A phenylalanine on a helix, flanked by glutamines and a lysine, marks this site on Immunity protein 7 from Paenibacillus.

Target sequence: MFEFHGWATVHESTTEADAGNLDLIAKNIQNFVANLHWDSGLLKVYPANGAYHLSVGGLLNRKGTEAEEIIKLFQFIAQQAPGSYGLLYTRDDEDIEGFDNEFRVFILARGRIEHKKDAFLSPFVPIVEDE

Starting antibody Fv: VH: QVQLQQWGAGLLKPSETLSLTCAVYGGDIDFYYWSWIRQPPGKGLEWIGEINYRGSTNYNPSLKSRVTMSVDTSKNQFSLKVSSVTAADTAVYFCARSLDEVAYFEVWGKGTTVTVSS VL: QSVLTQPPSASGTPGQRVSISCSGSSSNIGKHYVWWYQQLPGTAPKLLIFFNQYRPSGVPDRFSGSKSGTSASLAISGLRSEDEADYYCAAGDSGGRTAVFGTGTKVTVL

Predicted structure:
Amino acid sequence: MFEFHGWATVHESTTEADAGNLDLIAKNIQNFVANLHWDSGLLKVYPANGAYHLSVGGLLNRKGTEAEEIIKLFQFIAQQAPGSYGLLYTRDDEDIEGFDNEFRVFILARGRIEHKKDAFLSPFVPIVEDE
Amino acid sequence: QVQLQQWGAGLLKPSETLSLTCAVYGGDIDFYYWSWIRQPPGKGLEWIGEINYRGSTNYNPSLKSRVTMSVDTSKNQFSLKVSSVTAADTAVYFCARSLDEVAYFEVWGKGTTVTVSS
Amino acid sequence: QSVLTQPPSASGTPGQRVSISCSGSSSNIGKHYVWWYQQLPGTAPKLLIFFNQYRPSGVPDRFSGSKSGTSASLAISGLRSEDEADYYCAAGDSGGRTAVFGTGTKVTVL
């Protein structure tokens, strides 16, 4: 099982002095998304409050190409729109490197993707009966 | 901000082993690929190899017999060794980070000049 | 030994268009994304084009990239004196976890 949950707010620049290119950047993101051939889970890009918003989520039987494509999408946003910020949580319960009970977090900020271990739900995914 | 700081011996004699270290600041070494790239004086870039945080490596086939890379996650550092150096190994050596695409070098060190005396 | 072949030099006068070819094979450019790096004298390379054709924020729109088959191209329109630099293409090779650089092109502004 492979699950992913993520979002981003798309902003052109890390400063208040945007160059007015946000609509072109959004078009480039939409074109990149169209080329991913995405056919499972949620992937939406839409305008909101003078910015654009990305929402992604899914629960797949196994880790597939969507895992790499989601990371590439966040890297694309980082390079195109360095004012953007967001989070992407992933978990692979078939992880062969010992991270099968652990969320991996990708942090979109300041024109980059940073990868960290999740501090909140890892290393144990809680169950209701653990009281 | 992630930054790479690199150091190592800058002057070597033929047959010695080149040894360079790159330290990662403002970020974690986990989950990334870490590359070494070199540039002889007046010449182009040559990718040497990469290592991930678990020690898995991929080397340039033309250099593979002489190259060893290592990672020390406790120090947030990775290192390059090139054995049996000659004057042809004289170059500026850069460390760099990538995530999922090997040729997508997001962050670069400033370079370390290594000279092999003739 | 895998390398991507570029012309060793290219030149133009201010305002002209300069194109730089990057020739590879089915094991690299044919299967993998192409990246372009600009290297100003005495500095580390800087990303210029990513995912074949896209510009990072801050790269002028007079830089454009393209890929067709096993070849790629970088174009500089409206050439300016600050474009005088070395330019390298790069791609993954084989299974995608080895990298190759192009041979490099020195662009001179006359």
């Amino acid at each position: 099982m492979f699950e992913f949950h993520g979002w981003a707010t798309v902003h052109e620049s890390t400063t208040e002095a945007d160059a007015g290119n946000l609509d072109l950047i959004a078009k480039n993101i939409q074109n990149f998304v169209a080329n991913l051939h995405w056919d499972s889970g949620l992937l939406k890009v839409y305008p909101a409050n003078g910015a654009y918003h990305l929402s992604v989520g899914g629960l797949l039987n196994r880790k597939g190409t969507e895992a790499e494509e989601i990371i590439k999408l966040f890297q694309f946003i980082a390079q195109q729109a360095p004012g953007s910020y967001g989070l992407l949580y992933t978990r692979d319960d078939e992880d062969i490197e010992g991270f099968d009970n652990e969320f991996r977090v990708f942090i979109l900020a300041r024109g980059r993707i940073e990868h960290k271990k999740d501090a909140f739900l890892s290393p144990f995914v809680p169950i209701v009966e653990d009281e | 901000q992630v930054q790479l700081q690199q150091w190592g011996a800058g002057l070597l004699k033929p047959s010695e082993t080149l040894s360079l270290t790159c330290a990662v600041y403002g970020g974690d070494i986990d989950f990334y690929y870490w590359s070494w790239i070199r540039q002889p004086p007046g010449k182009g870039l040559e990718w040497i190899g990469e290592i991930n945080y678990r020690g898995s490596t991929n080397y340039n086939p033309s250099l593979k017999s002489r190259v060893t890379m290592s990672v020390d996650t406790s120090k947030n550092q990775f290192s390059l060794k090139v054995s049996s150096v000659t004057a042809a190994d004289t170059a500026v050596y850069f460390c760099a980070r990538s995530l999922d695409e090997v040729a997508y070098f997001e962050v670069w060190g400033k370079g370390t000049t290594v000279t092999v005396s003739s | 030994q895998s390398v991507l072949t570029q012309p060793p030099s290219a030149s133009g006068t201010p305002g002209q268009r300069v194109s730089i070819s990057c020739s590879g094979s089915s094991s690299n450019i044919g299967k993998h994304y192409v990246w372009w790096y600009q290297q100003l004298p005495g500095t580390a390379p800087k990303l210029l084009i990513f995912f074949n054709q896209y510009r990072p924020s801050g790269v002028p729109d007079r830089f454009s990239g393209s890929k067709s088959g096993t070849s790629a191209s970088l174009a500089i329109s409206g050439l300016r004196s600050e474009d005088e630099a070395d330019y390298y293409c790069a791609a993954g090779d084989s299974g995608g976890r080895t990298a190759v650089f192009g041979t490099g092109t020195k662009v001179t502004v006359l």

All structures here are computed, and effects on binding are estimated from those models rather than measured. The prefixes H: and L: mark the antibody's heavy and light chains, each numbered sequentially, and target residues have no prefix. Each candidate is built on and compared with the current lead, initially the starting antibody.

Problem: In which direction do H:tyrosine 32 to glutamine, H:aspartate 100 to leucine and H:glutamate 101 to asparagine together push binding?

Solution: Sharply downward, by prediction. The original residues hydrogen-bond to Glu114 and the neighbouring backbone (H:Tyr32), hydrogen-bond to Gln75 (H:Asp100) and form a salt bridge with Lys72 (H:Glu101). The candidate cannot be placed reliably, and no single substitution can be blamed.

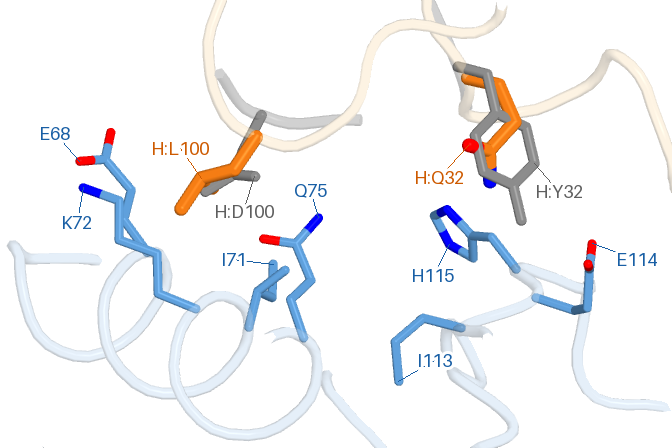
H:aspartate 100 to leucine and H:tyrosine 32 to glutamine are overlaid on the earlier pose near Gln75 and Glu114, with old side chains gray, new ones orange and target residues blue. Only one of the repeated predictions is pictured each time, with dashes for its possible hydrogen bonds; only those that persist from model to model count as bonds in the text.

Problem: Does H:arginine 54 to tyrosine weaken binding?

Solution: Yes, it is predicted to. In CDR-H2, H:Arg54 lies against Glu97 and hydrogen-bonds to its backbone. The new arrangement is uncertain, but a neutral ring may suit this acidic loop less than a flexible, positive side chain.

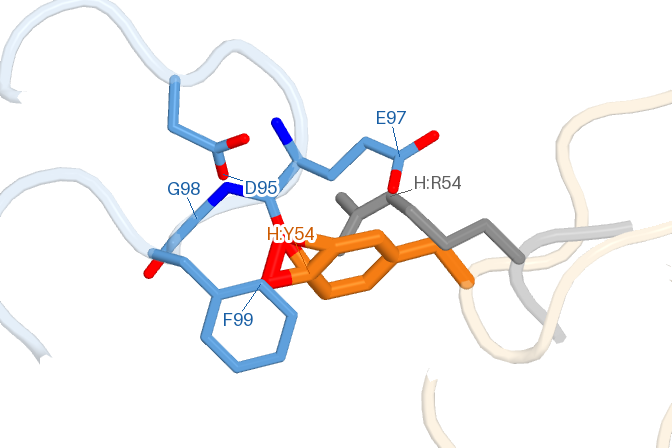
H:arginine 54 to tyrosine appears beside Asp95, Glu97 and Phe99.

Problem: Is H:glutamate 106 to aspartate a help, a hindrance or neither?

Solution: A predicted hindrance. This CDR-H3 glutamate only grazes Gln75 and Arg112, and the shorter version yields no dependable model, so the contacts leave the loss unexplained.

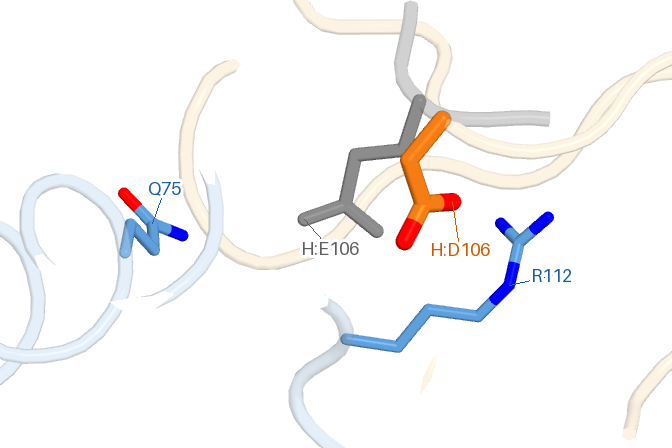
H:glutamate 106 to aspartate is shown with Gln75 and Arg112.

Problem: Which way does binding move with H:aspartate 100 to tyrosine, H:valine 107 to tyrosine and L:phenylalanine 51 to glutamate?

Solution: Far downward, as computed. H:Asp100 bonds to Gln75, H:Val107 brushes Arg112, and L:Phe51 nestles against Phe32, Lys72 and Phe76. A charge among those rings may be costly, but the pose is unresolved and the effects are inseparable.

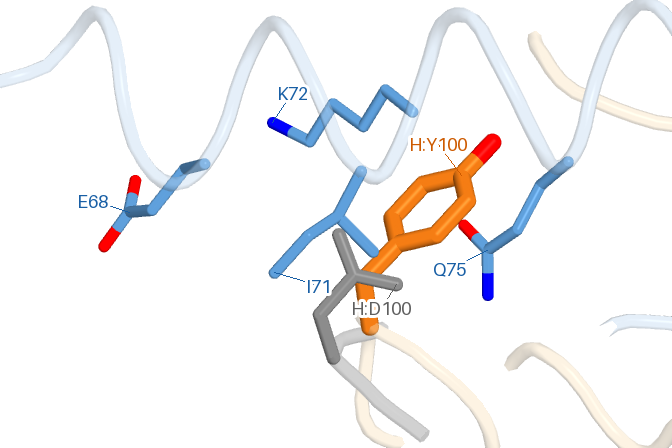
H:aspartate 100 to tyrosine is overlaid on the earlier pose near Ile71 and Gln75.

Problem: Does H:aspartate 100 to leucine alone weaken binding?

Solution: No, it strengthens predicted binding, and this candidate becomes the current lead. The CDR-H3 position trades its Gln75 hydrogen bond for packing against Glu68, Ile71 and Lys72. Leucine probably suits the isoleucine and the hydrocarbon stems of its charged neighbours. The gain comes despite lost packing of H:Phe31 against Arg104 and H:Tyr104 against Gln79.

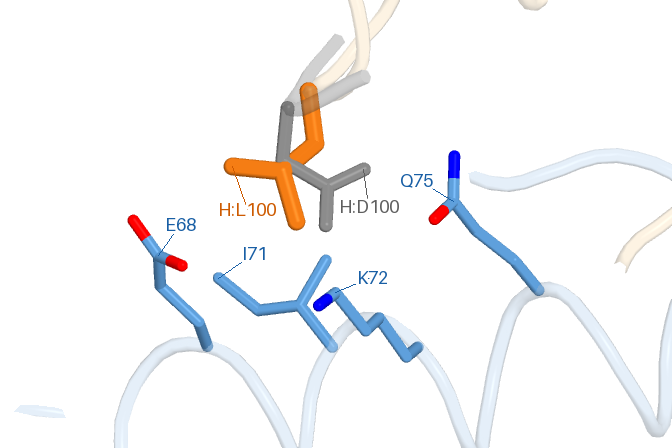
H:aspartate 100 to leucine faces Glu68, Ile71, Lys72 and Gln75.

Problem: What is your verdict on L:arginine 97 to lysine: help, hindrance or neither?

Solution: A large hindrance in the prediction. This CDR-L3 arginine has no consistent target contact, and lysine keeps its charge, yet no trustworthy pose emerges. The contacts offer no explanation.

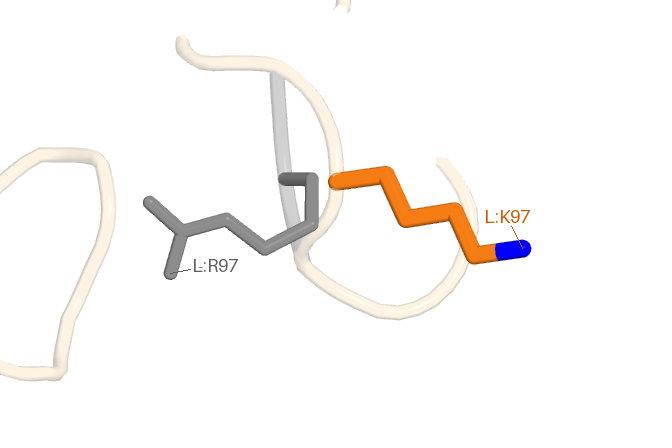
L:arginine 97 to lysine has no target residue near enough to draw.

Problem: In which direction does H:phenylalanine 31 to glutamate push binding?

Solution: Steeply downward, by calculation. The CDR-H1 ring rests against Phe99, His115, Lys116 and Lys117. Glutamate's placement is unclear, but attraction to the lysines apparently cannot replace broad aromatic packing.

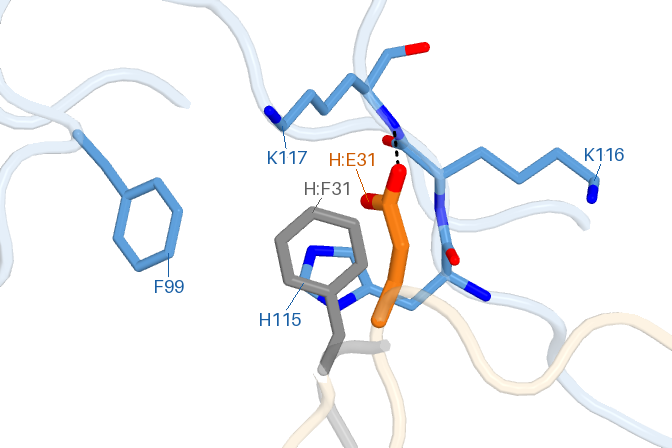
H:phenylalanine 31 to glutamate appears with Phe99, His115, Lys116 and Lys117.

Problem: Do H:aspartate 30 to asparagine, H:tyrosine 53 to isoleucine and H:glutamate 101 to alanine together weaken binding?

Solution: Yes, predicted binding falls greatly. H:Asp30 skims His115, H:Tyr53 leans on Phe99, and H:Glu101 pairs with Lys72. Alanine cannot keep that salt bridge, but with simultaneous changes and no reliable structure, the cause stays open.

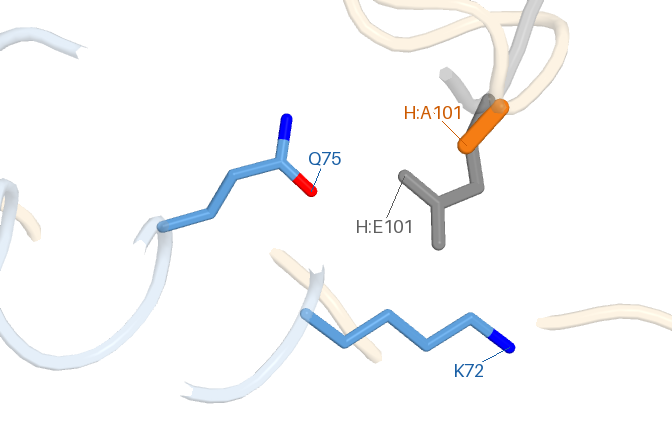
H:glutamate 101 to alanine is overlaid on the earlier pose beside Lys72 and Gln75.

Problem: Does H:alanine 103 to aspartate help, hinder or do neither?

Solution: It helps in the model and is carried forward. Alanine makes no lasting target contact from this CDR-H3 position, whereas aspartate hydrogen-bonds to Gln75. That bond seems to outweigh losing the H:Glu101 salt bridge to Lys72, the H:Tyr104 bond to Gln79 and the H:Leu100 contact with Glu68.

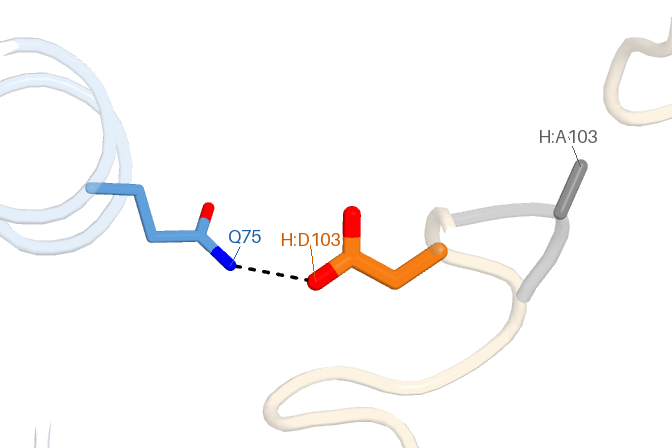
H:alanine 103 to aspartate appears near Gln75, with the old binder overlaid on the new pose.

Problem: Which way does H:aspartate 103 to tyrosine move binding?

Solution: Strongly downward, by prediction, with no convincing pose. A bulky ring probably cannot reproduce the short carboxylate's hydrogen bond to the Gln75 amide.

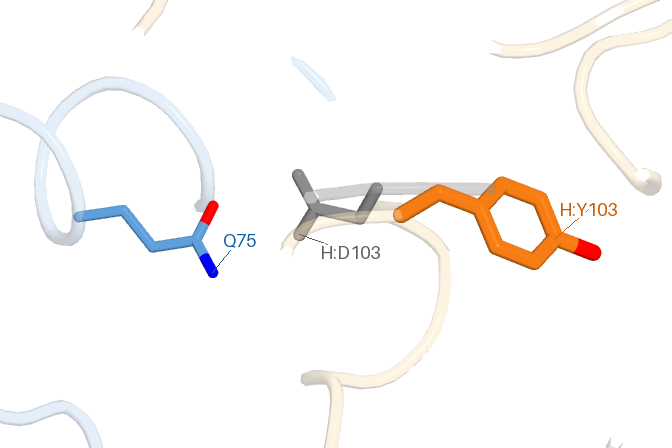
H:aspartate 103 to tyrosine is shown beside Gln75.

Problem: Does L:phenylalanine 50 to tryptophan weaken binding?

Solution: Yes, the computed loss is large. This framework phenylalanine lies against Phe76 and Gln79. The larger ring may not fit there, although the candidate's geometry is too uncertain to tell.

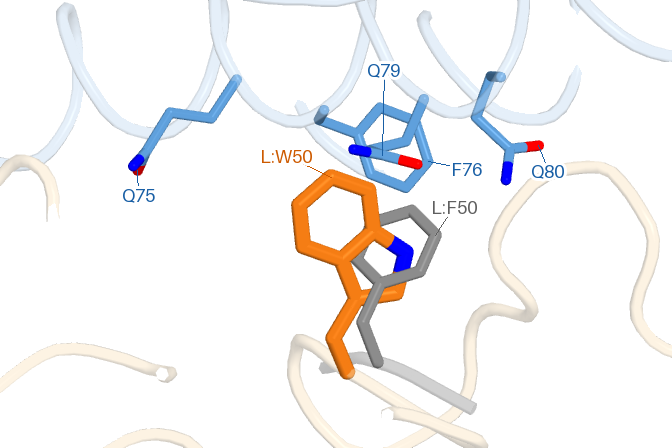
L:phenylalanine 50 to tryptophan appears with Phe76, Gln79 and Gln80.

Problem: Is L:glycine 95 to arginine a help, a hindrance or neither?

Solution: Neither, really, in the prediction, so the current lead stays. Both residues lack steady target contacts from CDR-L3, which may explain the tolerance. Elsewhere, H:Leu99 gains contact with Ile71 without evident benefit.

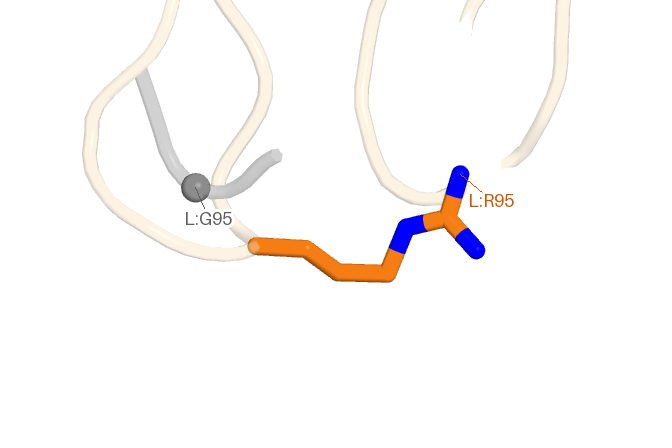
L:glycine 95 to arginine is shown with no target residue in drawing range.

Problem: In which direction does L:phenylalanine 51 to tryptophan push binding?

Solution: Far downward, as modelled. Tryptophan keeps the CDR-L2 contacts with Phe32, Lys72 and Phe76 and also reaches Gln75. Meanwhile, Gln75 loses its bond to H:Asp103 and its packing with H:Tyr104, suggesting that the larger ring displaces more useful partners.

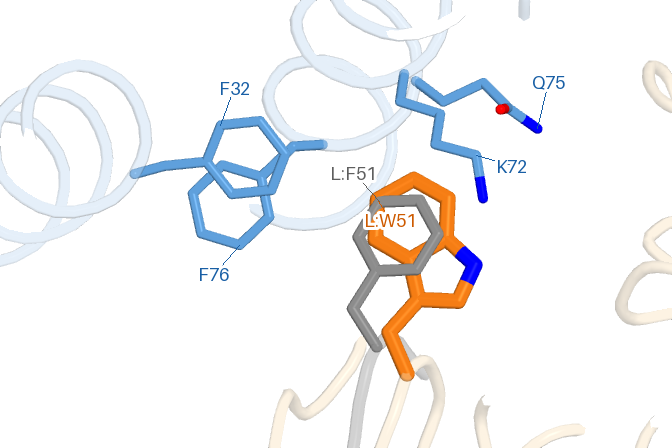
L:phenylalanine 51 to tryptophan faces Phe32, Lys72, Gln75 and Phe76.

Problem: Do H:tyrosine 32 to leucine, H:glutamate 106 to aspartate and L:glycine 96 to aspartate together weaken binding?

Solution: No, they strengthen predicted binding, and all three enter the current lead. H:Leu32 still meets His115 but gives up tyrosine's bonds to Glu114 and the His115 backbone. H:Asp106 now grazes Arg112 and Ile113, while L:Asp96, like the glycine, has no stable target contact.

Elsewhere, H:Val2 gains a backbone hydrogen bond to Arg112 and packing against Glu114, H:Arg97 bonds to the Ile113 backbone, and H:Phe31 leaves Lys116. The heavy chain may sit better along this strand, but no substitution earns individual credit, and H:Asp106 alone was unfavourable earlier.

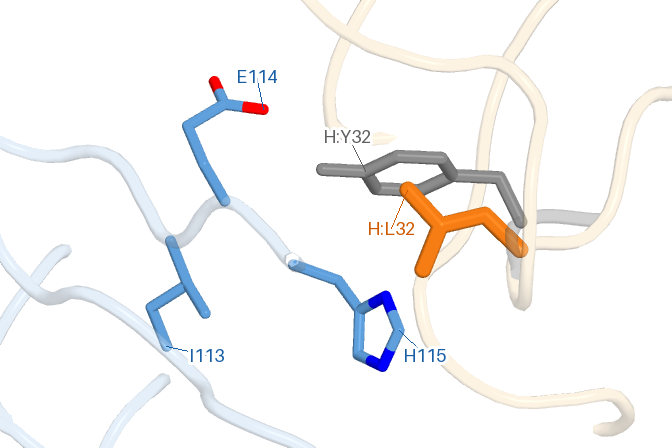
H:tyrosine 32 to leucine appears beside Ile113, Glu114 and His115.

Problem: What is your verdict on L:phenylalanine 50 to aspartate: help, hindrance or neither?

Solution: A computed hindrance. Phenylalanine presses against Phe76, Gln79 and Gln80, which aspartate scarcely reaches. The small, charged side chain probably leaves this helix face poorly covered.

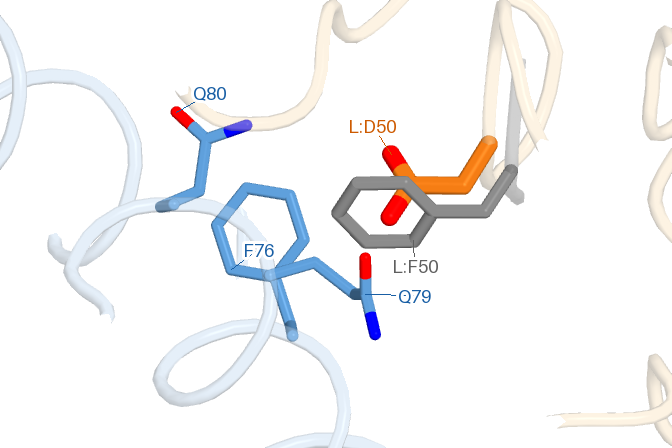
L:phenylalanine 50 to aspartate is shown with Phe76, Gln79 and Gln80.

Problem: Which way does H:tyrosine 53 to lysine move binding?

Solution: Nowhere much; predicted binding stays about the same, and the current lead is kept. Both side chains rest on Phe99, so lysine's hydrocarbon stem seems able to stand in for the ring.

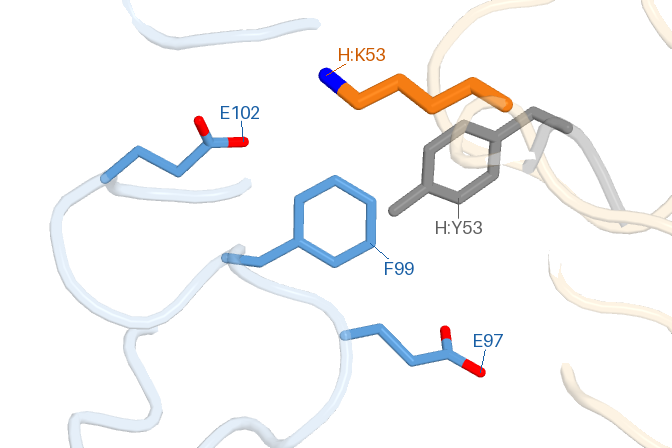
H:tyrosine 53 to lysine appears near Glu97, Phe99 and Glu102.

Problem: Do L:phenylalanine 50 to threonine, L:phenylalanine 51 to tyrosine and L:proline 56 to serine together weaken binding?

Solution: Yes, severely, in the model. L:Thr50 contacts and hydrogen-bonds to Gln79 but loses Phe76 and Gln80. L:Tyr51 keeps the old ring's partners, while L:Ser56 only brushes Gln79, against which proline packed. The H:Asp103 bond to Gln75 also disappears. These losses plausibly outweigh the new bond, though each substitution's share is unknown.

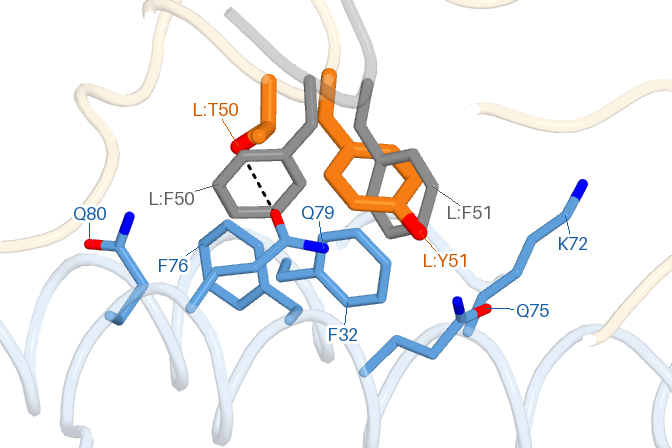
L:phenylalanine 51 to tyrosine and L:phenylalanine 50 to threonine appear with Phe32, Lys72, Phe76 and Gln79.

The best design overall carries H:Leu32, H:Leu100, H:Asp103, H:Asp106 and L:Asp96. It is predicted to bind far better than the start, with moderate confidence in its modelled interface.

Final sequence: VH: QVQLQQWGAGLLKPSETLSLTCAVYGGDIDFLYWSWIRQPPGKGLEWIGEINYRGSTNYNPSLKSRVTMSVDTSKNQFSLKVSSVTAADTAVYFCARSLLEVDYFDVWGKGTTVTVSS VL: QSVLTQPPSASGTPGQRVSISCSGSSSNIGKHYVWWYQQLPGTAPKLLIFFNQYRPSGVPDRFSGSKSGTSASLAISGLRSEDEADYYCAAGDSGDRTAVFGTGTKVTVL

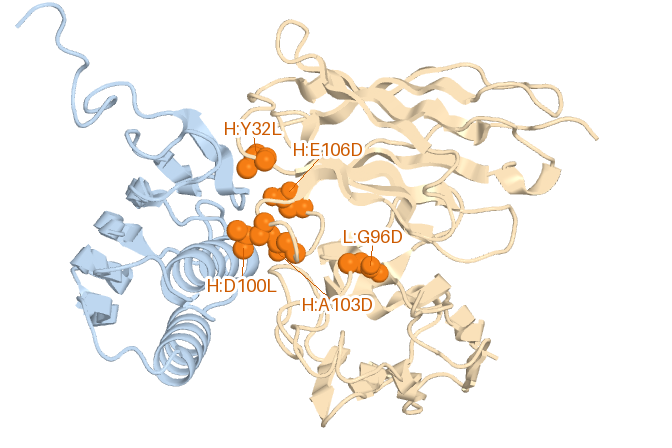
The final complex shows the target in pale blue, the binder in pale orange and side chains that differ from the start as orange spheres.

On the target's central helix, the predictions favour nonpolar side chains at H:Leu99 and H:Leu100 around Ile71, with a short hydrogen-bond acceptor at H:Asp103 and the H:Tyr104 ring meeting Gln75. Against Phe76, they favour keeping L:Phe50 and L:Phe51.

Along the strand and loop, they favour an aromatic H:Phe31 against Phe99 and His115, and H:Arg54 beside Glu97. The best model also pairs H:Arg97 with Glu114, while H:Tyr53 can give way to lysine.

The predictions argue against tryptophan in place of either light-chain phenylalanine, acids in place of H:Phe31 or L:Phe50, and bulk that disturbs the bond to Gln75. They also favour retaining L:Arg97, despite its lack of steady contact with the target.